# Substitutions in a minibinder against a Liberibacter farnesyl diphosphate synthase

The target is a probable farnesyl diphosphate synthase from Liberibacter: MNDDLLLKLQENSQKIESLLNDLLSHQSSYLNDRLRSAIRYAILGGKNIRSFLVSECASLFGLSNPTVLRVGAAIECVHCYSLIHDDLPSMDNGYIRRGKPTLHLQYDEATAILAGNSLLTYAFEIICSPETQLKDSIRSELTLSLARNAGIQGMLGGQMLDIQNECLDEKQLLTIQEMKTGSLMRFACEAGAIIAHTNQEEKARLRYYGENLGIVFQLVDDLLDFEEDCATIEKKSAKNATTKNNSFVKIKGQEWIKQEIDQYNKKIIKILSSHGKKAQSLIDIMHFVSSKKKKKY

The starting design is a 73-residue minibinder: MIFSINVKDEEAKEKALEYMLKKVKEQGDIDPEKEFKDLDDDVDFSKEENKFKMLYYFYPNEYYELKDILAKL

Folding the sequences together gives this model.
Amino acid sequence: MNDDLLLKLQENSQKIESLLNDLLSHQSSYLNDRLRSAIRYAILGGKNIRSFLVSECASLFGLSNPTVLRVGAAIECVHCYSLIHDDLPSMDNGYIRRGKPTLHLQYDEATAILAGNSLLTYAFEIICSPETQLKDSIRSELTLSLARNAGIQGMLGGQMLDIQNECLDEKQLLTIQEMKTGSLMRFACEAGAIIAHTNQEEKARLRYYGENLGIVFQLVDDLLDFEEDCATIEKKSAKNATTKNNSFVKIKGQEWIKQEIDQYNKKIIKILSSHGKKAQSLIDIMHFVSSKKKKKY
Amino acid sequence: MIFSINVKDEEAKEKALEYMLKKVKEQGDIDPEKEFKDLDDDVDFSKEENKFKMLYYFYPNEYYELKDILAKL
């Protein structure tokens, strides 16, 4: 049940971290130890869900090889880059990431900027490297899709809209969250189909799965944040009057979110139905995301 | 995924979307409306957003080409 998925997720994380460590060790050690150390500091300790999605989507088509793992590592580099820059003082001004001080606090802001830039460019080097062993047409398709999903029409565009907007209705919030957070999840899912050189219909199926999973991910995160805030208010015994309106729970309410999660889950099951039991891990991921819990009260 | 673009000329937007939909229907080996209906049987193709979604999922290159065209309007 969920134990089998958790084991697969842990195994994926071990493979991704081993690969990233090896890649960083083979980067020129005589050029800049501080920058390489900062990148290693930031990249380790993630849940690696995006690389797991690449692997499980590729597995749907019978692929389980080092090339899939390397594309997964590339996506994790882009994700890590986004987290480093989001934590900067001029952005979200974060203090803790992955259980340790944010990169700019452990090192400095300049190092954090360069580490993020390095991870972004490194993702494209990984995909295009001869060691990744892809046909040139597949490299081109992956590269174009990653650039679109990470760039101005995807993640970075969504981040910019999020910074610029203080009051959102549900539709605007969904658009921003799909761009800011959902873009890399959609790319991870379609990347598996692209590596497998599947047909147009199967690529569309995995793009659609990735979109719906990304929405569930965001709805669950908002629900969990609301539940955590309620527990915190009770512990403090003081009433907390917040005016933030940038969550689905504050716009539409807790019951609406639960109903939407159920509806998206039914859609995901239907999207994957043509694959039968081969898609079981993707269904299991959906259940894992939907039943996520933060620390108890 | 952005399915709304602020354009001044809605008629030009509709013509550009219609052009792109015709282009993909003429070049493909699939019926994209049928295939999208198979993915989501509740989809309503009279809604503009679902036409953009169909392009995004099945014809991403044409989707981004359309967005470039609309950005010039």

The site is mostly helical. Binder helix 2 and the following loop lie along target Ala204, Arg205 and Tyr208 and reach target Lys267 and Lys270. The end of binder helix 3 meets target Arg186 and the stretch from Gln200 to Glu211, while helix 4 faces target Arg148 and Gln153.

All structures and outcomes here come from computation rather than measurement. Each trial changes the baseline, meaning the best design so far, and is compared with it. Residues belong to the binder unless marked as the target's.

## Helices 3 and 4

Tyr64, in helix 4, rests against target Arg148 and Gln153. Is the binder predicted to bind better with Tyr64Asp?

No, far worse, and the baseline stays. The variant cannot be placed on the target reliably, so its contacts are unknown. Aspartate complements an arginine's charge, but it probably cannot replace the broad surface of an aromatic ring.

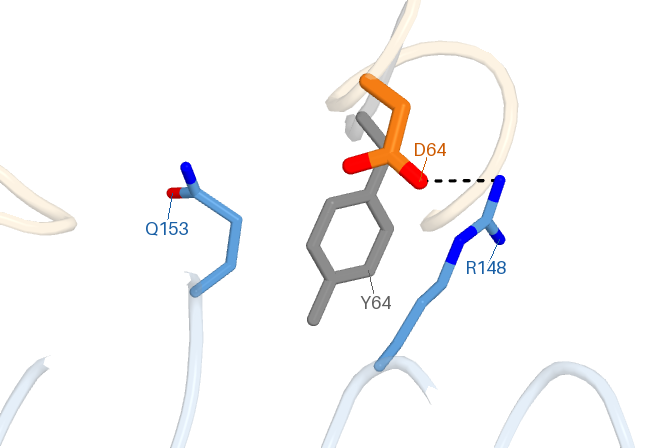
Tyr64Asp beside target Arg148 and Gln153, with the old side chain in gray, the new one in orange and target residues in blue. Throughout, dashed lines are the polar contacts of just the one model drawn; only those that persist from model to model count as bonds in the text.

Glu49 in helix 3 grazes target Lys171, and Pro60 at the start of helix 4 lies against target Arg207. Suppose Glu49Asp+Pro60Tyr is introduced. What happens to binding?

It is predicted to weaken sharply, and the pair is dropped. No dependable bound arrangement emerges. Exchanging a compact, rigid proline for a bulky tyrosine could disturb the turn into helix 4, but the effects of the two substitutions cannot be separated.

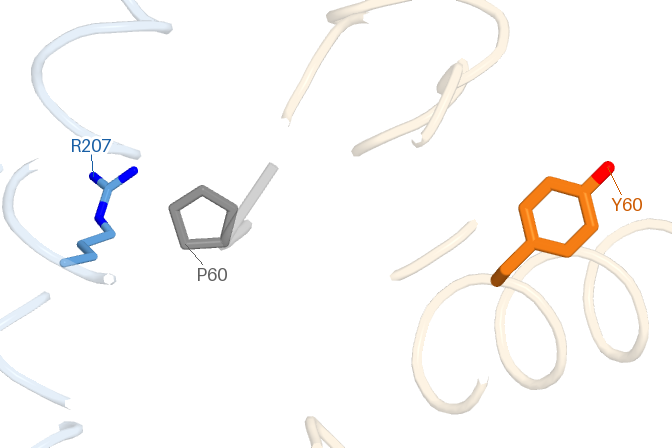
Pro60Tyr near target Arg207, with the variant laid onto the earlier design's pose.

Met54, in helix 3, has no lasting contact with the target. Would the Met54Ala variant bind less well than the baseline?

No, it is expected to bind better, and it becomes the baseline. Ala54 makes no steady contact either, but Phe58 now lies against target Glu201, while Glu35 stops doing so. Alanine favors helices, and its small size may let the neighboring side chains settle differently. Any such benefit would be indirect.

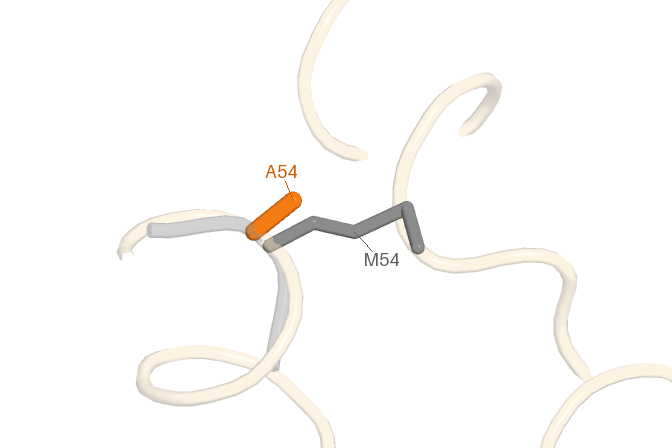
Met54Ala, with no target residue close enough to be drawn.

Tyr64 leans on target Arg148 and Gln153, whereas Asp68, a helical turn away, has no regular partner on the target. Is binding impaired by Tyr64Gln+Asp68Glu?

Yes, predicted binding is impaired, and neither substitution is kept. Gln64 still touches target Arg148 and hydrogen-bonds to target Gln153, and Asp42 gains a salt bridge to target Lys270. These polar contacts may be a poor exchange for the ring, although Asp68Glu could also contribute to the loss.

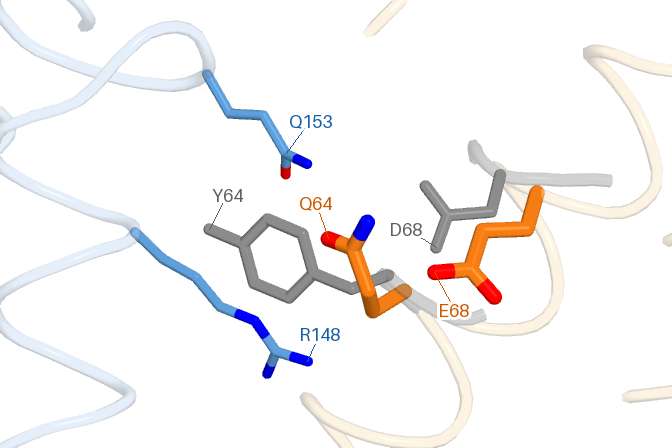
Tyr64Gln+Asp68Glu, shown with target Arg148 and Gln153.

Phe58 ends helix 3, sitting against target Glu201 and Ala204 and sharing a backbone hydrogen bond with target Gln200. If only variants that improve binding are worth keeping, does Phe58Asn qualify?

It does not; computed binding falls steeply. The backbone bond survives, but the packing at position 58 disappears. Tyr57 also loses touch with target Ala204, while Leu39 picks up target Ile271. The target's small alanine probably leaves a nonpolar patch that a ring can cover and a short amide cannot.

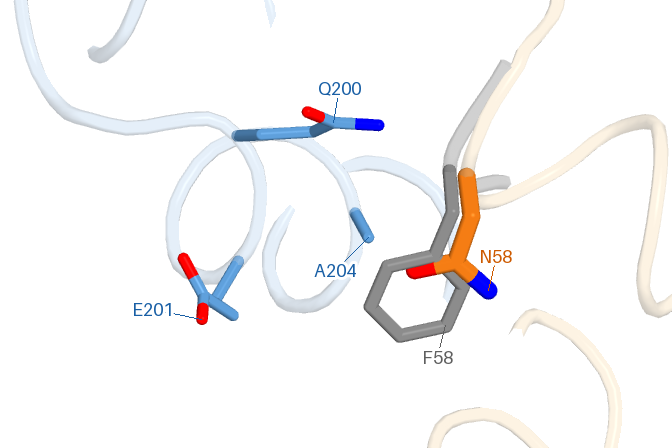
Phe58Asn, shown with target Gln200, Glu201 and Ala204.

## Helix 2

Glu35 holds its negative charge close to that of target Glu201. Does Glu35Ser impair binding?

No, it improves predicted binding and joins Met54Ala in the baseline. Ser35 only brushes target Glu201, and no new contact appears. The likely gain is relief from repulsion between the carboxylates, an example of how removing an unfavorable interaction can help an interface.

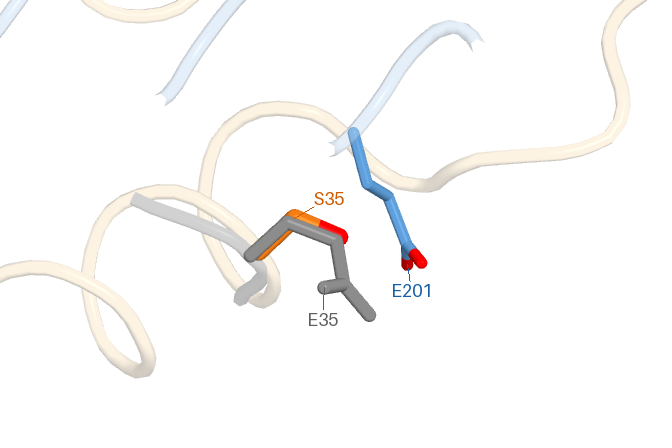
Glu35Ser beside target Glu201.

Leu39 nestles against target Arg205 and Tyr208. Does the binder hold the target better with Leu39Asp?

No, modelled binding is far worse, so leucine stays. Asp39 makes only a glancing contact with target Lys270. Its neighbor Asp40 loses its packing and hydrogen bond with target Tyr208 and its salt bridge to target Lys267, while Phe36 gains contact with target Ala204, Arg205 and Ile271. This rearrangement suggests that leucine's nonpolar surface keeps helix 2 and the following loop in position.

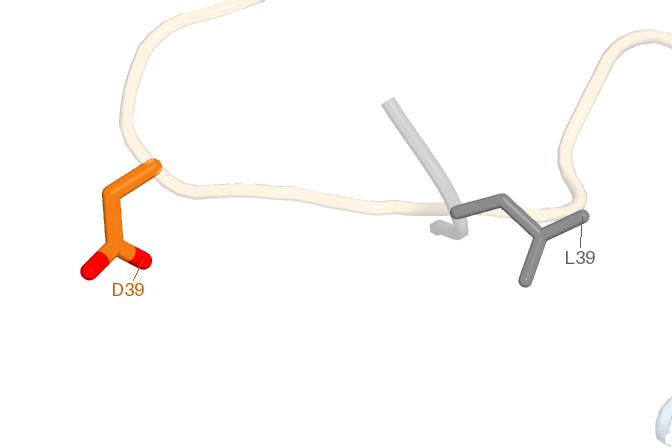
Leu39Asp, with the old binder laid onto the new pose and no target residue close enough to be drawn.

## The N-terminal loop

Ile2 has no persistent target contact in the current baseline. What would happen to binding with Ile2Lys?

Little change is predicted, and the baseline stands. Lys2 comes near the like charge of target Arg186, while Met1 gains contact with target Thr175. These effects may offset each other, or both may be minor at the end of a chain.

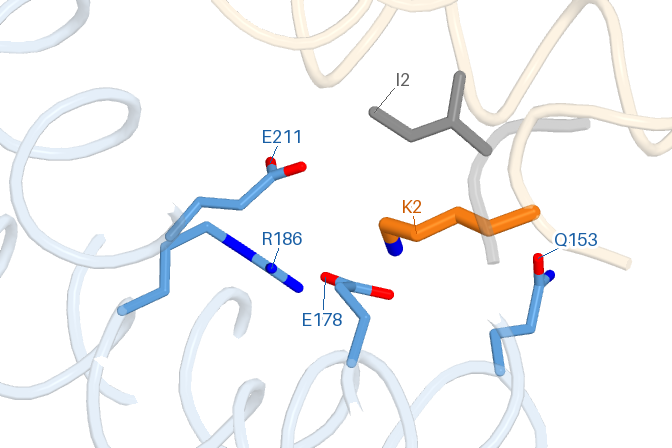
Ile2Lys, shown with target Gln153, Glu178, Arg186 and Glu211.

## Helices 3 and 4 and the turn between them

Tyr56 in helix 3 lies against target Arg186 and hydrogen-bonds to it, and Lys67 in helix 4 hydrogen-bonds to target Gln153. Would the Tyr56Asn+Lys67Leu variant bind less well than the baseline?

No, it is predicted to bind better, and both substitutions are carried forward. Asn56 engages target Arg186 through side-chain and backbone hydrogen bonding, and Leu67 rests on target Gln153. Elsewhere, Phe3 meets target Thr175 and Lys53 forms a salt bridge with target Glu178, though Asp40 loses its bridge to target Lys267. The smaller asparagine may let helix 3 sit closer, but neither substitution can take the credit alone.

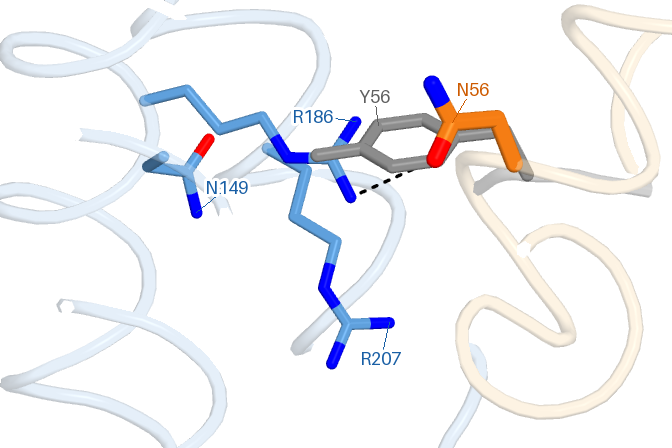
Tyr56Asn, shown with target Asn149, Arg186 and Arg207.

Asp42, in the loop after helix 2, skims target Lys270. Phe58 covers target Glu201 and Ala204 and has its backbone bond with target Gln200. Is binding impaired by Asp42Asn+Phe58Leu?

Yes, severely in the prediction, and the pair is set aside. The binder's placement is too uncertain for contacts to be read. Together with Phe58Asn, this hints that position 58 needs the ring's size and shape as well as its nonpolar character, though losing the charge of Asp42 may matter too.

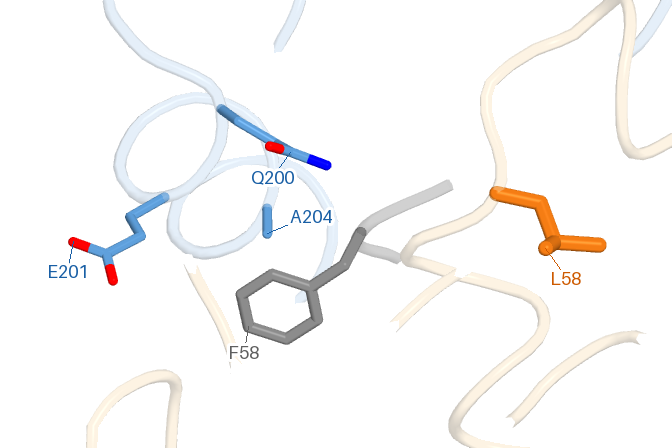
Phe58Leu near target Gln200, Glu201 and Ala204, with the variant laid onto the earlier design's pose.

Asn61, early in helix 4, hydrogen-bonds to target Arg148. On a budget that covers only improved binders, does Asn61Phe qualify?

It does not; predicted binding drops a long way. Phe61 loses the hydrogen bond and makes only faint contact with target Leu144 and Arg148. The ring seems to give up a useful polar interaction without finding a surface to settle on.

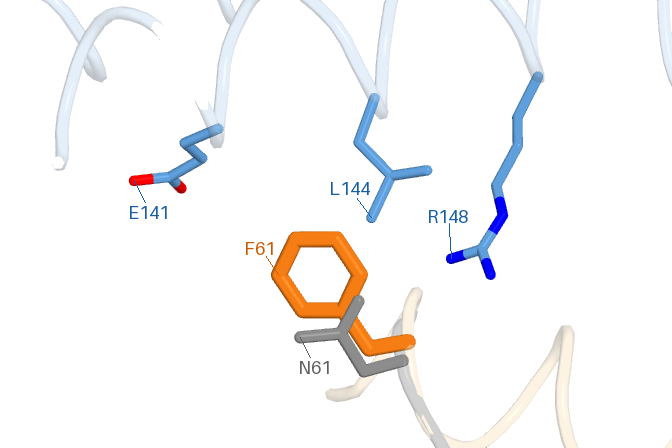
Asn61Phe, shown with target Glu141, Leu144 and Arg148.

Tyr59, in the turn between helices 3 and 4, lies against target Gln200. Does Tyr59Asn impair binding?

Yes, computed binding is greatly impaired, and tyrosine is retained. The variant has no trustworthy position on the target. Asparagine may be too small to cover the target's glutamine or to support the turn as the ring does.

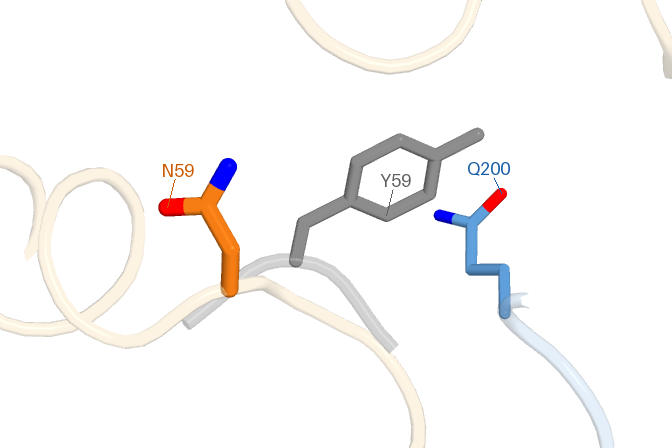
Tyr59Asn near target Gln200, with the variant laid onto the earlier design's pose.

Glutamine carries the same amide as asparagine on a longer side chain. With Tyr59 still against target Gln200 in the baseline, does the binder bind better with Tyr59Gln?

No, it is predicted to bind far worse, and the baseline is unchanged. Again the bound arrangement is uncertain. Since the extra length does not rescue the amide, the aromatic ring is probably what matters, whether for the interface or for the binder's own fold.

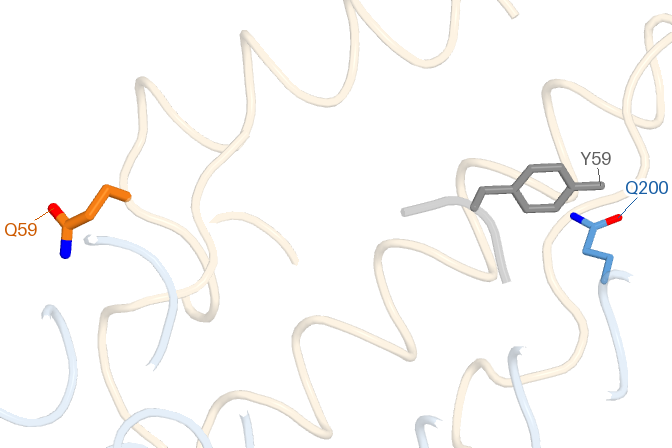
Tyr59Gln near target Gln200, with the variant superimposed on the earlier design's pose.

## The loop beside target Thr175

Phe3, in the N-terminal loop, rests on target Thr175. Suppose Phe3Trp is introduced. How does binding respond?

The prediction shows hardly any change, so Phe3 stays. Trp3 keeps the packing and adds a hydrogen bond to target Thr175. A new hydrogen bond often replaces one made with water, which may be why this one brings no clear gain.

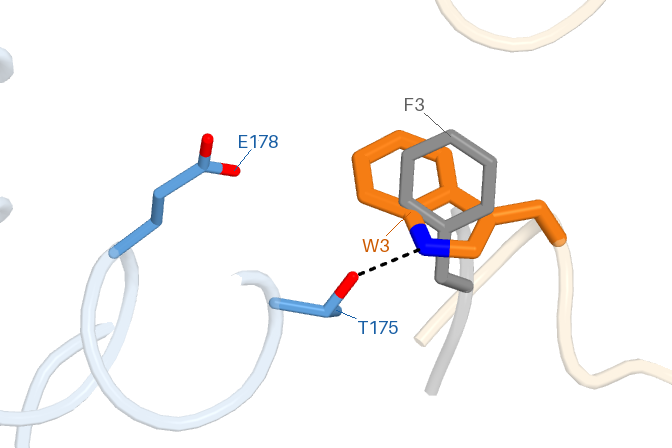
Phe3Trp, shown with target Thr175 and Glu178.

## Helix 4 against target Arg148 and Gln153

Asn61 offers target Arg148 a neutral hydrogen-bonding partner. Would the Asn61Asp variant bind less well than the baseline?

No, it is expected to bind about as well, though it is not adopted. Asp61 forms a salt bridge with target Arg148, while Tyr57 loses contact with target Ala204. Set beside Asn61Phe, this suggests that a small polar partner for the arginine is what counts, with charge adding little overall.

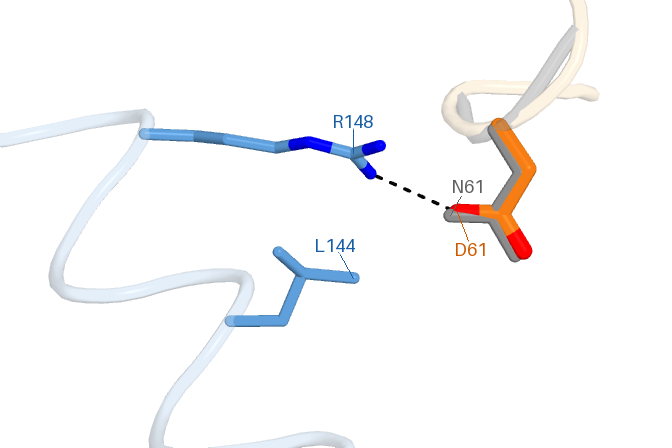
Asn61Asp, shown with target Leu144 and Arg148.

Leu67 sits against target Gln153. Is binding impaired by Leu67Ile?

No, modelled binding is preserved, but with no clear gain leucine remains. Ile67, which branches closer to the backbone, only just reaches target Gln153. Snug packing at this position therefore seems to contribute little.

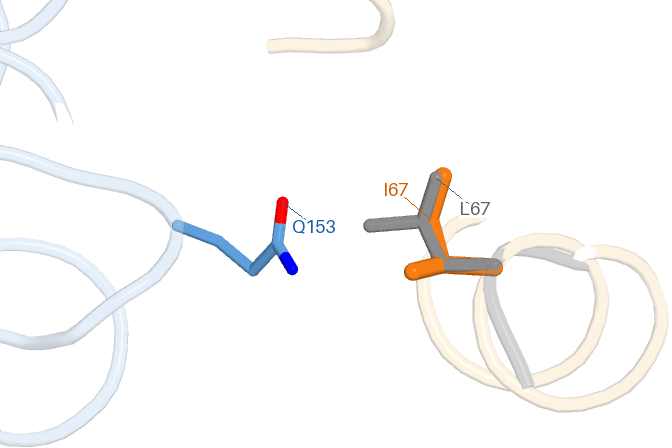
Leu67Ile beside target Gln153.

Tyr64 still lies across target Arg148 and Gln153, now with Leu67 nearby. If a variant must improve binding to earn its place, does Tyr64Asp qualify in this baseline?

It does not; predicted binding is far weaker, and tyrosine stays. This time the contacts can be read: Asp64 touches target Arg148 and forms a salt bridge with it, but no longer reaches target Gln153. As the earlier aspartate and glutamine variants also suggest, polar bonding seems unable to replace the ring's broad coverage.

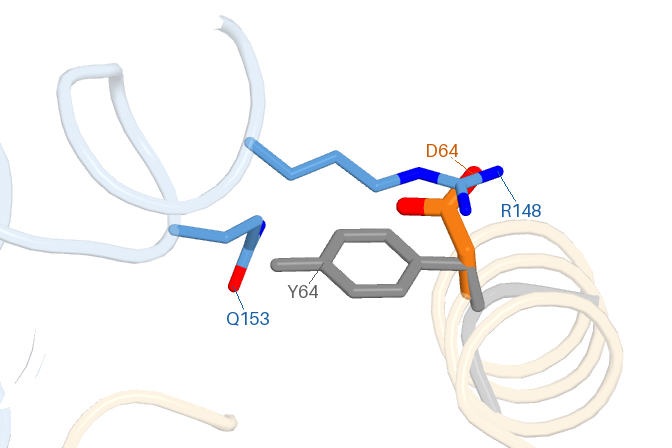
Tyr64Asp, shown with target Arg148 and Gln153.

## The whole interface

The best design carries Glu35Ser+Met54Ala+Tyr56Asn+Lys67Leu: MIFSINVKDEEAKEKALEYMLKKVKEQGDIDPEKSFKDLDDDVDFSKEENKFKALNYFYPNEYYELLDILAKL

It is predicted to bind far better than the starting design, and its interface is modelled with confidence.

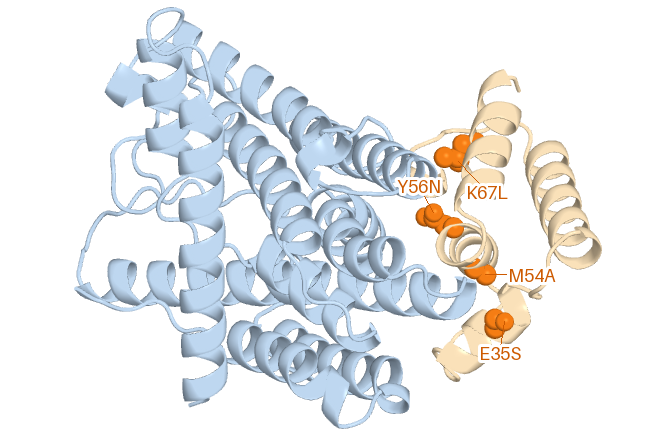
The final complex, with the target in pale blue, the binder in pale orange and the side chains that differ from the start as orange spheres.

Although this site is rich in charged residues, the predictions favor aromatic and nonpolar side chains at the main packing positions. These are Leu39 against target Arg205 and Tyr208, Phe58 over target Glu201 and Ala204, Tyr59 on target Gln200, and Tyr64 across target Arg148 and Gln153. Tyr57 spans target Ala204, Arg207, Tyr208 and Glu211 and looks central, though no trial tests it. Pro60, against target Arg207, seems worth keeping on the evidence of a paired change.

Around these, the predictions favor asparagine or aspartate at position 61 for target Arg148, a small neutral residue at 35 beside target Glu201, and alanine at 54. They also favor Asn56, facing target Arg186, and Leu67, facing target Gln153, when introduced together. Position 2 tolerates lysine, position 3 tryptophan and position 67 isoleucine.

The predictions argue against an acidic side chain beside target Glu201, a bulky ring at position 61, and trading the main packing residues for acids or amides, even when the trade offers a new hydrogen bond or salt bridge.